The starting design was a 63-residue minibinder against a DUF7793 domain-containing protein from Flavobacteriaceae. All structures and binding outcomes described here were computed, and none was measured in an experiment.

Target sequence: MENNKKCNKAKFWLDQDILFCKFKKGQCTKKFREEFSEDYVKTISSLSGDSYFPLLVDLRALKAKQAFAVIQVIANNSELRSVILCKSFVVRSLYIRFVLLALGGIYDPIIPNKIYKNYNKAISYSLETNQFFNALS

Starting design: MSEAERARERYDLRQLKYKRVRFTDELRRAEAGGGRSAEDVAFFRRALAEVERQIEEARARLA

This is the structural model for those sequences.
Amino acid sequence: MENNKKCNKAKFWLDQDILFCKFKKGQCTKKFREEFSEDYVKTISSLSGDSYFPLLVDLRALKAKQAFAVIQVIANNSELRSVILCKSFVVRSLYIRFVLLALGGIYDPIIPNKIYKNYNKAISYSLETNQFFNALS
Amino acid sequence: MSEAERARERYDLRQLKYKRVRFTDELRRAEAGGGRSAEDVAFFRRALAEVERQIEEARARLA
Repeated sequence: MENNKKCNKAKFWLDQDILFCKFKKGQCTKKFREEFSEDYVKTISSLSGDSYFPLLVDLRALKAKQAFAVIQVIANNSELRSVILCKSFVVRSLYIRFVLLALGGIYDPIIPNKIYKNYNKAISYSLETNQFFNALS
Repeated sequence: MSEAERARERYDLRQLKYKRVRFTDELRRAEAGGGRSAEDVAFFRRALAEVERQIEEARARLA
């Protein structure tokens, strides 16, 4: 019996004032939405403390179908609005971006959601977001 | 209000100003034919108005 059917485990860390969330290989369970709200949001909030940082979610270890499911849960989560400045998703293929656009996109009018194939572009966007935020007075 | 509380208020006010810029940009794109529905445009207008009220309230607390 494979206990590996549980949700994907993700590694979290803070570096360069960017909150990173990197998913391991695997499949999301049907409980991922609940796990995200109960476990993932708390972990992100703990790392951010009393500050606002960009979130960068690295999904390159997931197949497209699983990455799509993860993006829909994270991008539509309202609890992150009080913690983060933006969400950047790094994926293997921009197919996910086109599918999301065809389905009306992912919608959070408060916190931007960006999808990148290039990891360094996601980093650059996150650093630029920090620079913009810190320049406001 | 303590200096620590005042510093936190200023930091949270920065987040509100960040949101104001974001909503203003979304409205500007929508008015330029960005493909947003009328319902989306109305939502951004309401969100921007609320953020502007919150900014004014925060400024009053910091005055």

The binder's first helix made most of the contacts. Its R8, Y11 and D12 met the target's D50–Y52 loop, while R14, Q15, K17, Y18 and V21 lay along the target's C-terminal helix and tail. Binder K19, R22 and F23 faced the target loop spanning P109–P112, joined by F43 and F44 from the second helix. Each variant was built on and compared with the best so far, called the working design.

## Design 1: D12I

Binder D12, on the first helix, formed a hydrogen bond with target Y52. Changing it to isoleucine was expected to reduce affinity, and the mutation was dropped. No reliable pose emerged, so the cause was unclear, though a branched, nonpolar side chain may have fitted poorly here.

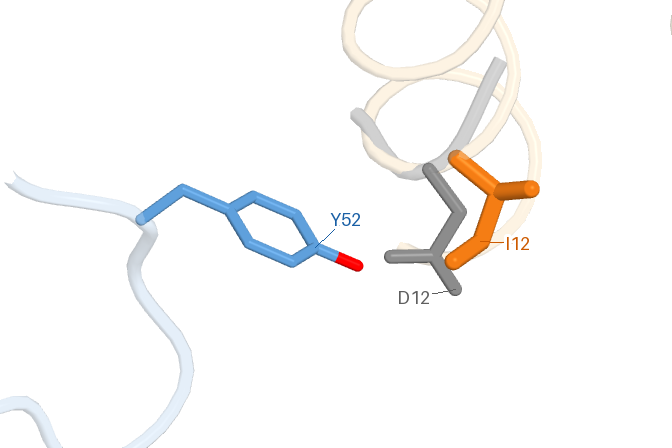
D12I beside target Y52, overlaid on the earlier pose, with the old side chain in gray, the new one in orange and target residues in blue. Each close-up shows one of several predicted models, with close polar atoms joined by dashes; the description keeps to bonds found in a majority of the models.

## Design 2: D12F/D40L

Phenylalanine replaced binder D12, the partner of target Y52, and leucine replaced D40, a second-helix residue that grazed target Y107. Together they were expected to reduce affinity and were not kept. Both traded a negative charge for a hydrophobic group, but the binding mode was uncertain and neither could be blamed alone.

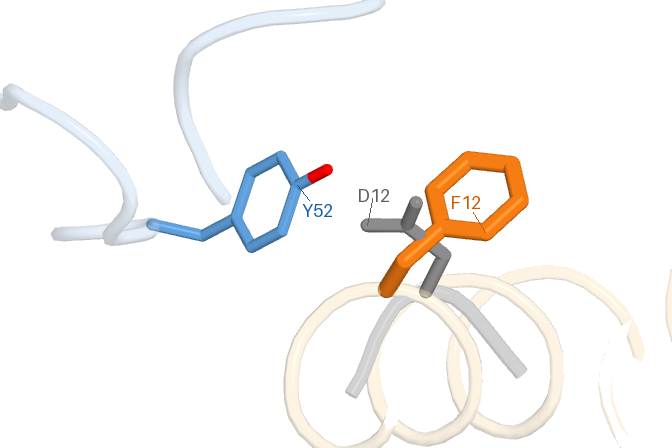
The D12F mutation next to target Y52.

## Design 3: R8L

Early in the first helix, binder R8 lay against target D50, forming a salt bridge with its side chain and a hydrogen bond with its backbone. Leucine here was expected to reduce affinity sharply, so R8 stayed. The complex could not be modelled with confidence, but leucine's inability to pair with an acidic group was a plausible cause.

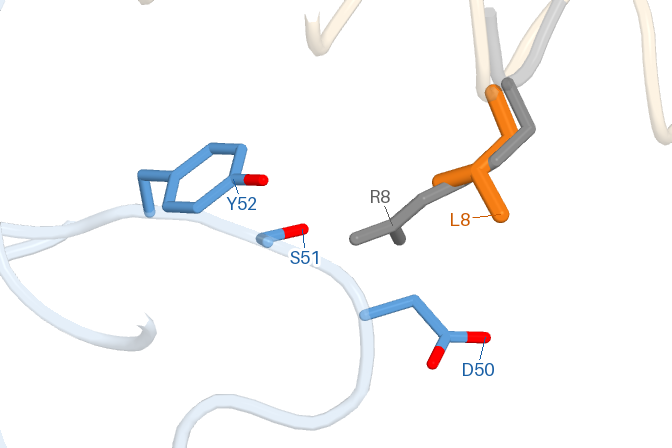
R8L overlaid on the earlier pose, with target D50, S51 and Y52.

## Design 4: K19E

This mutation reversed the charge of binder K19, which rested on target I110 from the middle of the first helix. It was expected to reduce affinity and was set aside. No dependable pose was available to explain this. Glutamate's shorter chain may have covered the isoleucine less well, or its negative charge may have been unwelcome.

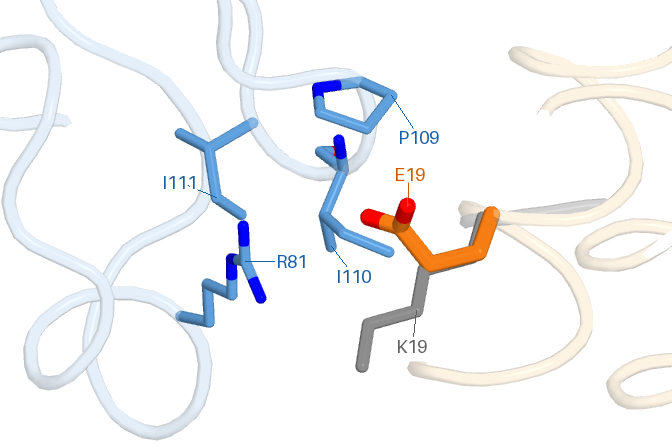
K19E overlaid on the earlier pose, with target R81, P109, I110 and I111.

## Design 5: F44R

On the second helix, binder F44 sat against target P109. Arginine in its place was expected to reduce affinity, leaving the starting sequence as the working design. The variant's placement was uncertain. Aromatic rings stack well on proline, and a flexible, charged side chain was probably a poor substitute.

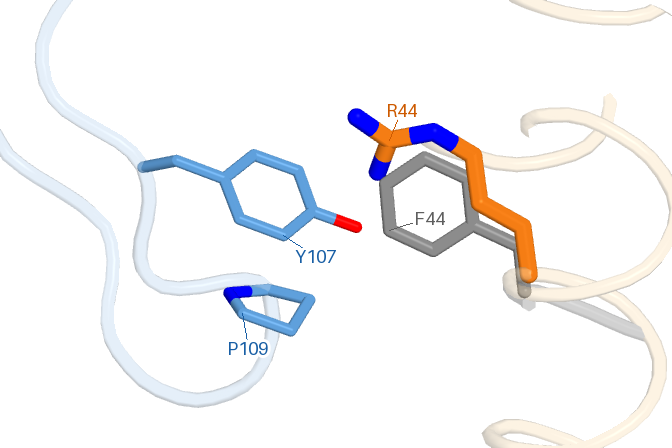
F44R overlaid on the earlier pose, with target Y107 and P109.

## Design 6: Y11V

Binder Y11, on the first helix, touched target S51, Y52 and F133 and hydrogen-bonded to the backbone of Y52. The much smaller valine was expected to enhance affinity, and this became the working design.

V11 contacted only target Y52. Hydrogen bonds from binder R8 to the target D50 backbone and from binder R14 to target N134 also disappeared. These losses did not explain the gain, although relief of crowding beside the target loop was one possibility.

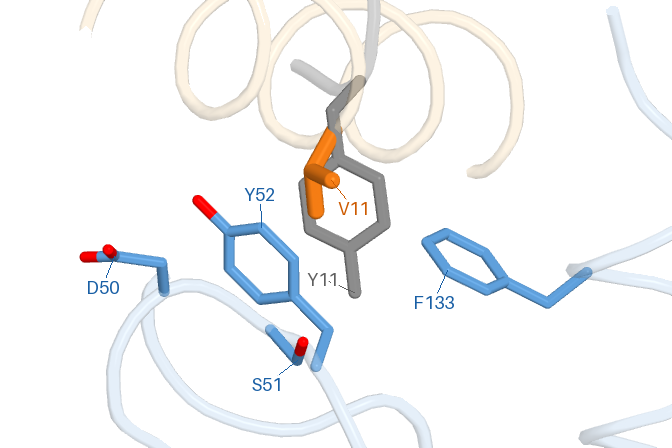
Y11V among target D50, S51, Y52 and F133.

## Design 7: D12N

With V11 in place, binder D12 still hydrogen-bonded to target Y52. Its neutral counterpart, asparagine, was expected to leave affinity about the same and was not adopted. N12 only brushed Y52, while binder Q15 lost a hydrogen bond to the target R81 backbone and binder K19 lost contact with target I110. The negative charge at position 12 therefore seemed dispensable in this background.

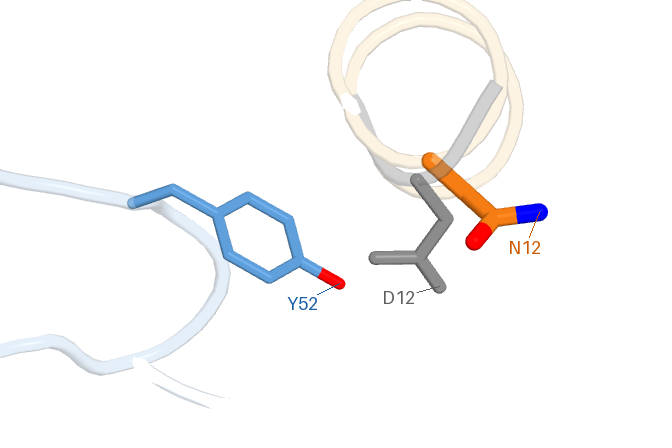
D12N next to target Y52.

## Design 8: R22A/E26R

Two residues late in the first helix changed together. Binder R22 had hydrogen-bonded to the backbone of target P109 and I110 and leaned on P112, while binder E26 had hydrogen-bonded to target Y107 and touched P109. The pair of mutations was expected to reduce affinity greatly and was discarded. No trustworthy pose resulted. Shortening residue 22, reversing the charge at 26, or both could have disturbed the fit against this loop.

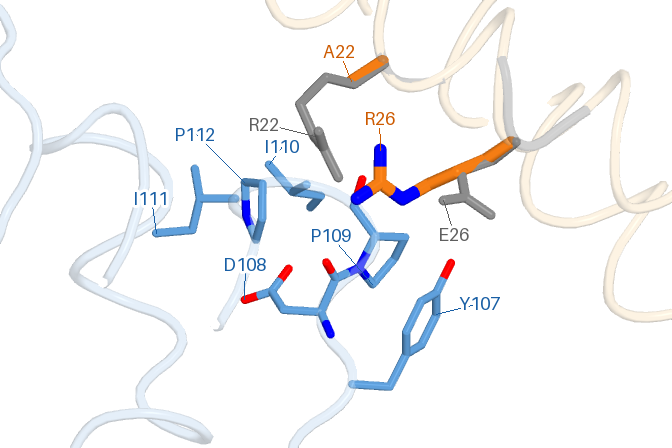
R22A/E26R overlaid on the earlier pose, with target residues Y107 through P112.

## Design 9: R14E

From the first helix, binder R14 stretched across target F133 and L136 and hydrogen-bonded to the L136 backbone. A large reduction in affinity was expected with glutamate, so arginine was retained. Although the new geometry was unresolved, glutamate is shorter and cannot donate a hydrogen bond to a backbone carbonyl. Its charge may also have suited the nearby target C-terminus poorly.

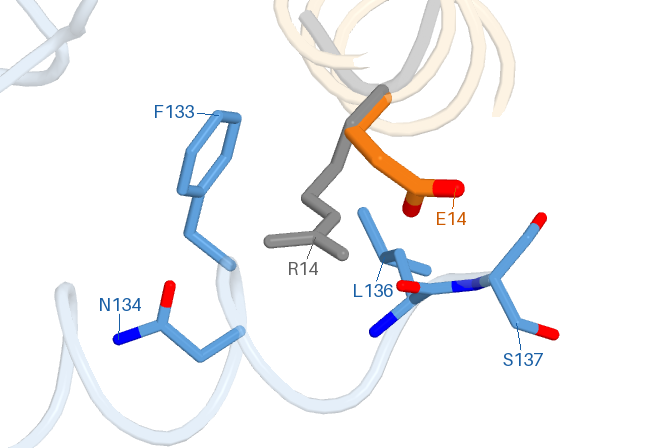
R14E overlaid on the earlier pose, with target F133, N134, L136 and S137.

## Design 10: V21K

Lysine replaced binder V21, a first-helix residue in contact with target F132. Expected affinity hardly moved, and the working design kept valine. K21 met the same ring, suggesting that the hydrocarbon part of lysine could stand in for a small hydrophobic side chain.

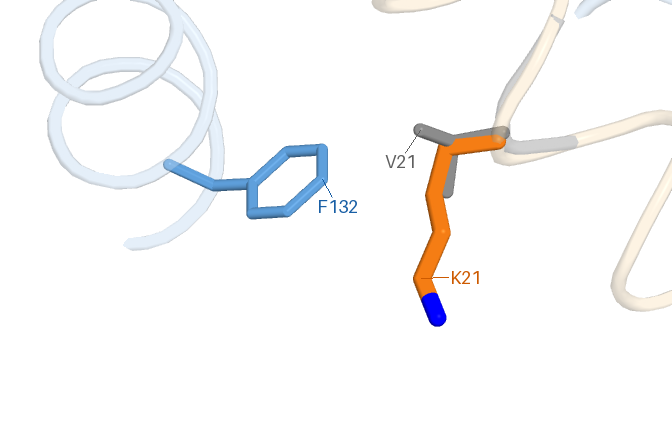
V21K beside target F132.

## Design 11: Q15F

Binder Q15, midway along the first helix, touched target Y52 and F133 and hydrogen-bonded to the backbone of target R81. Phenylalanine here was expected to enhance affinity substantially, making Y11V/Q15F the working design.

F15 gave up the hydrogen bond but held on to target Y52 and F133 and also reached S82 and L85. That pocket was lined largely by aromatic and aliphatic groups, and a nonpolar ring probably filled it better than an amide had.

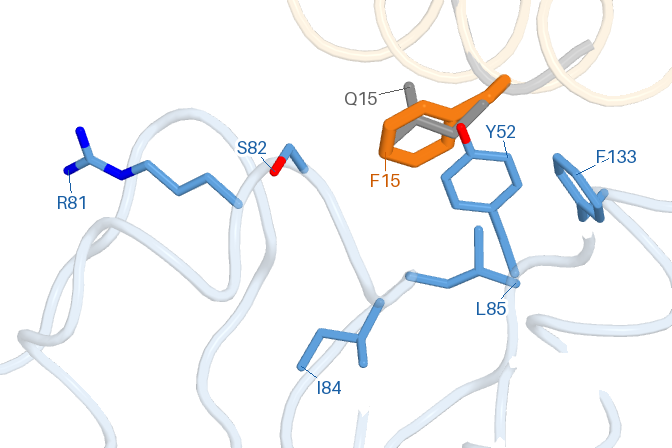
Q15F among target Y52, R81, S82, I84, L85 and F133.

## Design 12: F15R

Binder F15, seated among target Y52, S82, L85 and F133, was next changed to arginine. The mutation was expected to reduce affinity, and F15 remained. R15 restored the hydrogen bond to the target R81 backbone and kept the other neighbours except L85. As with glutamine, that polar bond appeared to be worth less than hydrophobic filling of the pocket.

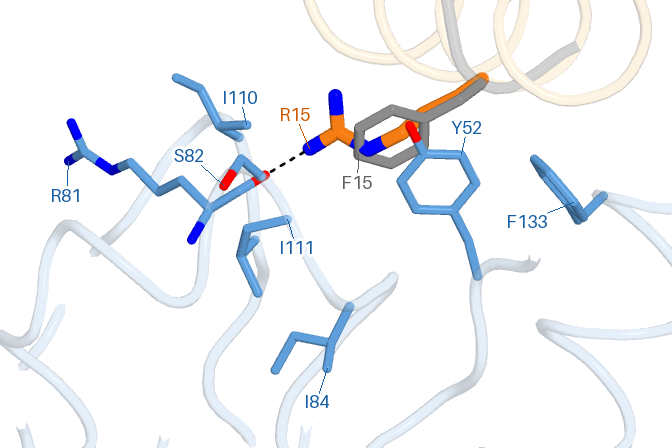
F15R with target Y52, R81, S82, I84, I110, I111 and F133.

## Design 13: D12F/F23L

These mutations lay far apart on the first helix, where binder D12 hydrogen-bonded to target Y52 and binder F23 touched target I110. The combination was expected to enhance affinity, and both joined the working design.

F12 made only glancing contact with target Y52, whereas L23 met both target P109 and I110. Binder F15 gained contact with target I111, and binder F44 with target Y107. Meanwhile, binder K17 stopped packing against target S137, and hydrogen bonds were lost from binder R22 to the target I110 backbone and from binder R36 to target Y107. Leucine may have let the target loop settle more snugly, but neither mutation was tested alone. D12F had fared differently alongside D40L in the starting background, suggesting that the accompanying changes mattered.

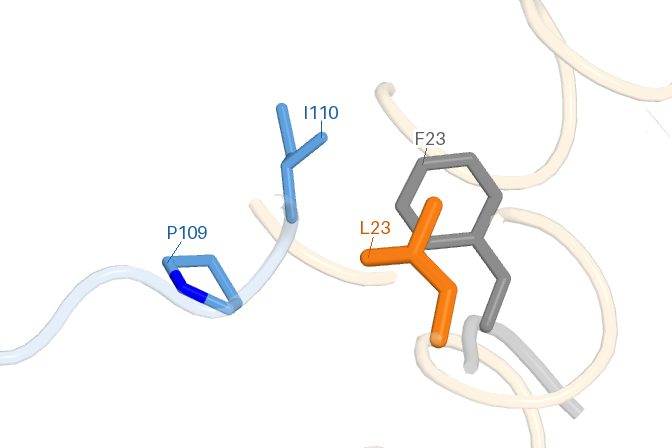
The F23L mutation beside target P109 and I110.

## Design 14: E26F

Binder E26 now lay against target Y107 and hydrogen-bonded to it. With phenylalanine substituted, affinity was expected to stay much the same, so the working design was unchanged. F26 touched target Y107 and P109, and binder R22 and F44 picked up target I110. However, binder F15 lost target I111, and binder L23 and F43 lost target P109. The ring seemed to redistribute packing around the loop without improving it.

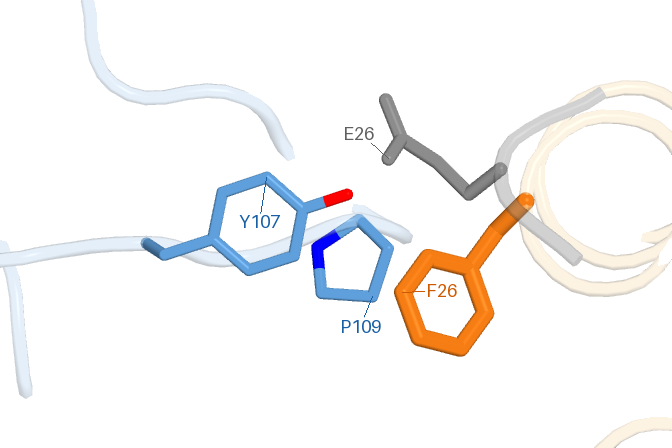
E26F beside target Y107 and P109.

## Design 15: R22V

In the working design, binder R22 rested only on target P112. Valine was expected to make little difference to affinity and was not carried forward. V22 preserved that contact, although binder F15, K19 and L23 lost theirs with target I111, I110 and P109, respectively. A short nonpolar side chain apparently sufficed against the proline, with no need for arginine's charge in this background.

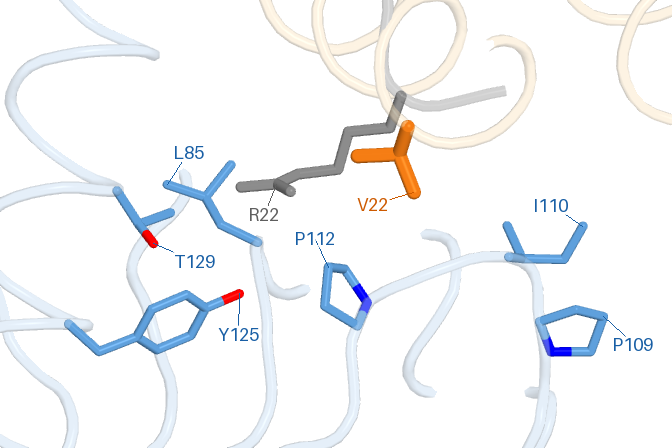
R22V with target L85, P109, I110, P112, Y125 and T129.

## Design 16: Y18L

Binder Y18, on the first helix, nestled among target L85, T129, F132 and F133 and hydrogen-bonded to the L85 backbone. No appreciable change in affinity was expected from leucine, and tyrosine stayed.

L18 lost the hydrogen bond and exchanged target T129 for L136. Binder R22 formed hydrogen bonds to the backbone of target L85 and I110, and binder F15 reached target I84, while binder L23 and F43 lost target P109. Preserved hydrophobic packing, with R22 taking over the backbone bond, may have offset the loss of tyrosine.

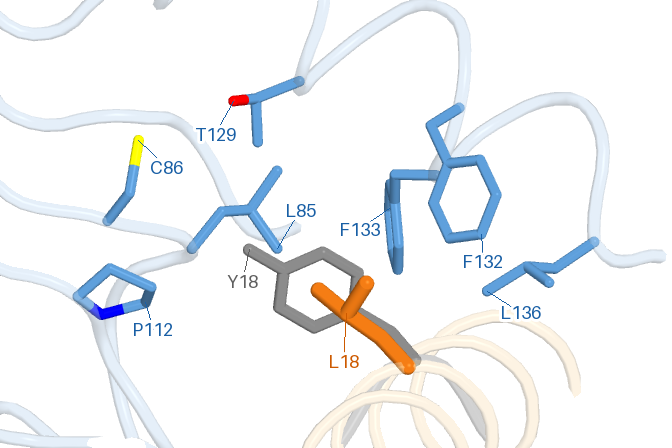
Y18L with target L85, C86, P112, T129, F132, F133 and L136.

## The resulting design and the target's preferences

The best overall was design 13, carrying Y11V/D12F/Q15F/F23L. Its interface was modelled with confidence, and the mutations together were expected to enhance affinity greatly over the start.

Final sequence: MSEAERARERVFLRFLKYKRVRLTDELRRAEAGGGRSAEDVAFFRRALAEVERQIEEARARLA

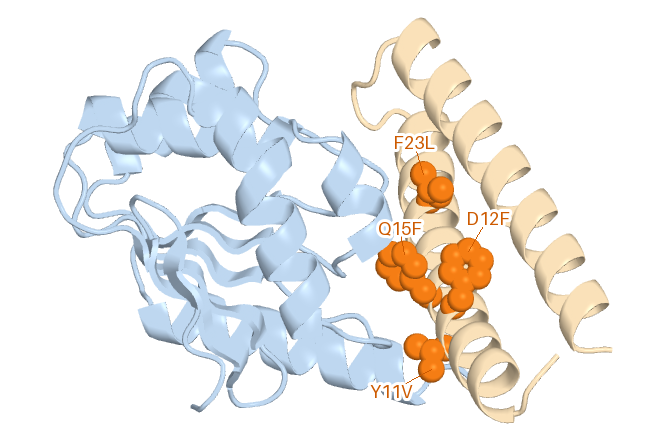
The whole final complex, with the target in pale blue, the binder in pale orange and side chains that differ from the start as orange spheres.

The predictions favored a helix with a hydrophobic centre. Binder position 15 did best with phenylalanine against target Y52, L85 and F133, supported by tyrosine or leucine at 18 and by valine rather than tyrosine at 11. Around target P109 and I110, they favored an aromatic ring at binder position 44 and leucine at 23, the latter supported only in combination with F12.

Around that centre, the predictions favored keeping basic side chains: binder R8 by target D50, binder R14 by the target's tail and binder K19 by target I110. Binder positions 21, 22 and 26 each tolerated a quite different residue without benefit. The changes to avoid were leucine at 8, glutamate at 14 or 19, arginine at 15 or 44, the R22A/E26R pair and, at least in the starting background, D12I and D12F/D40L.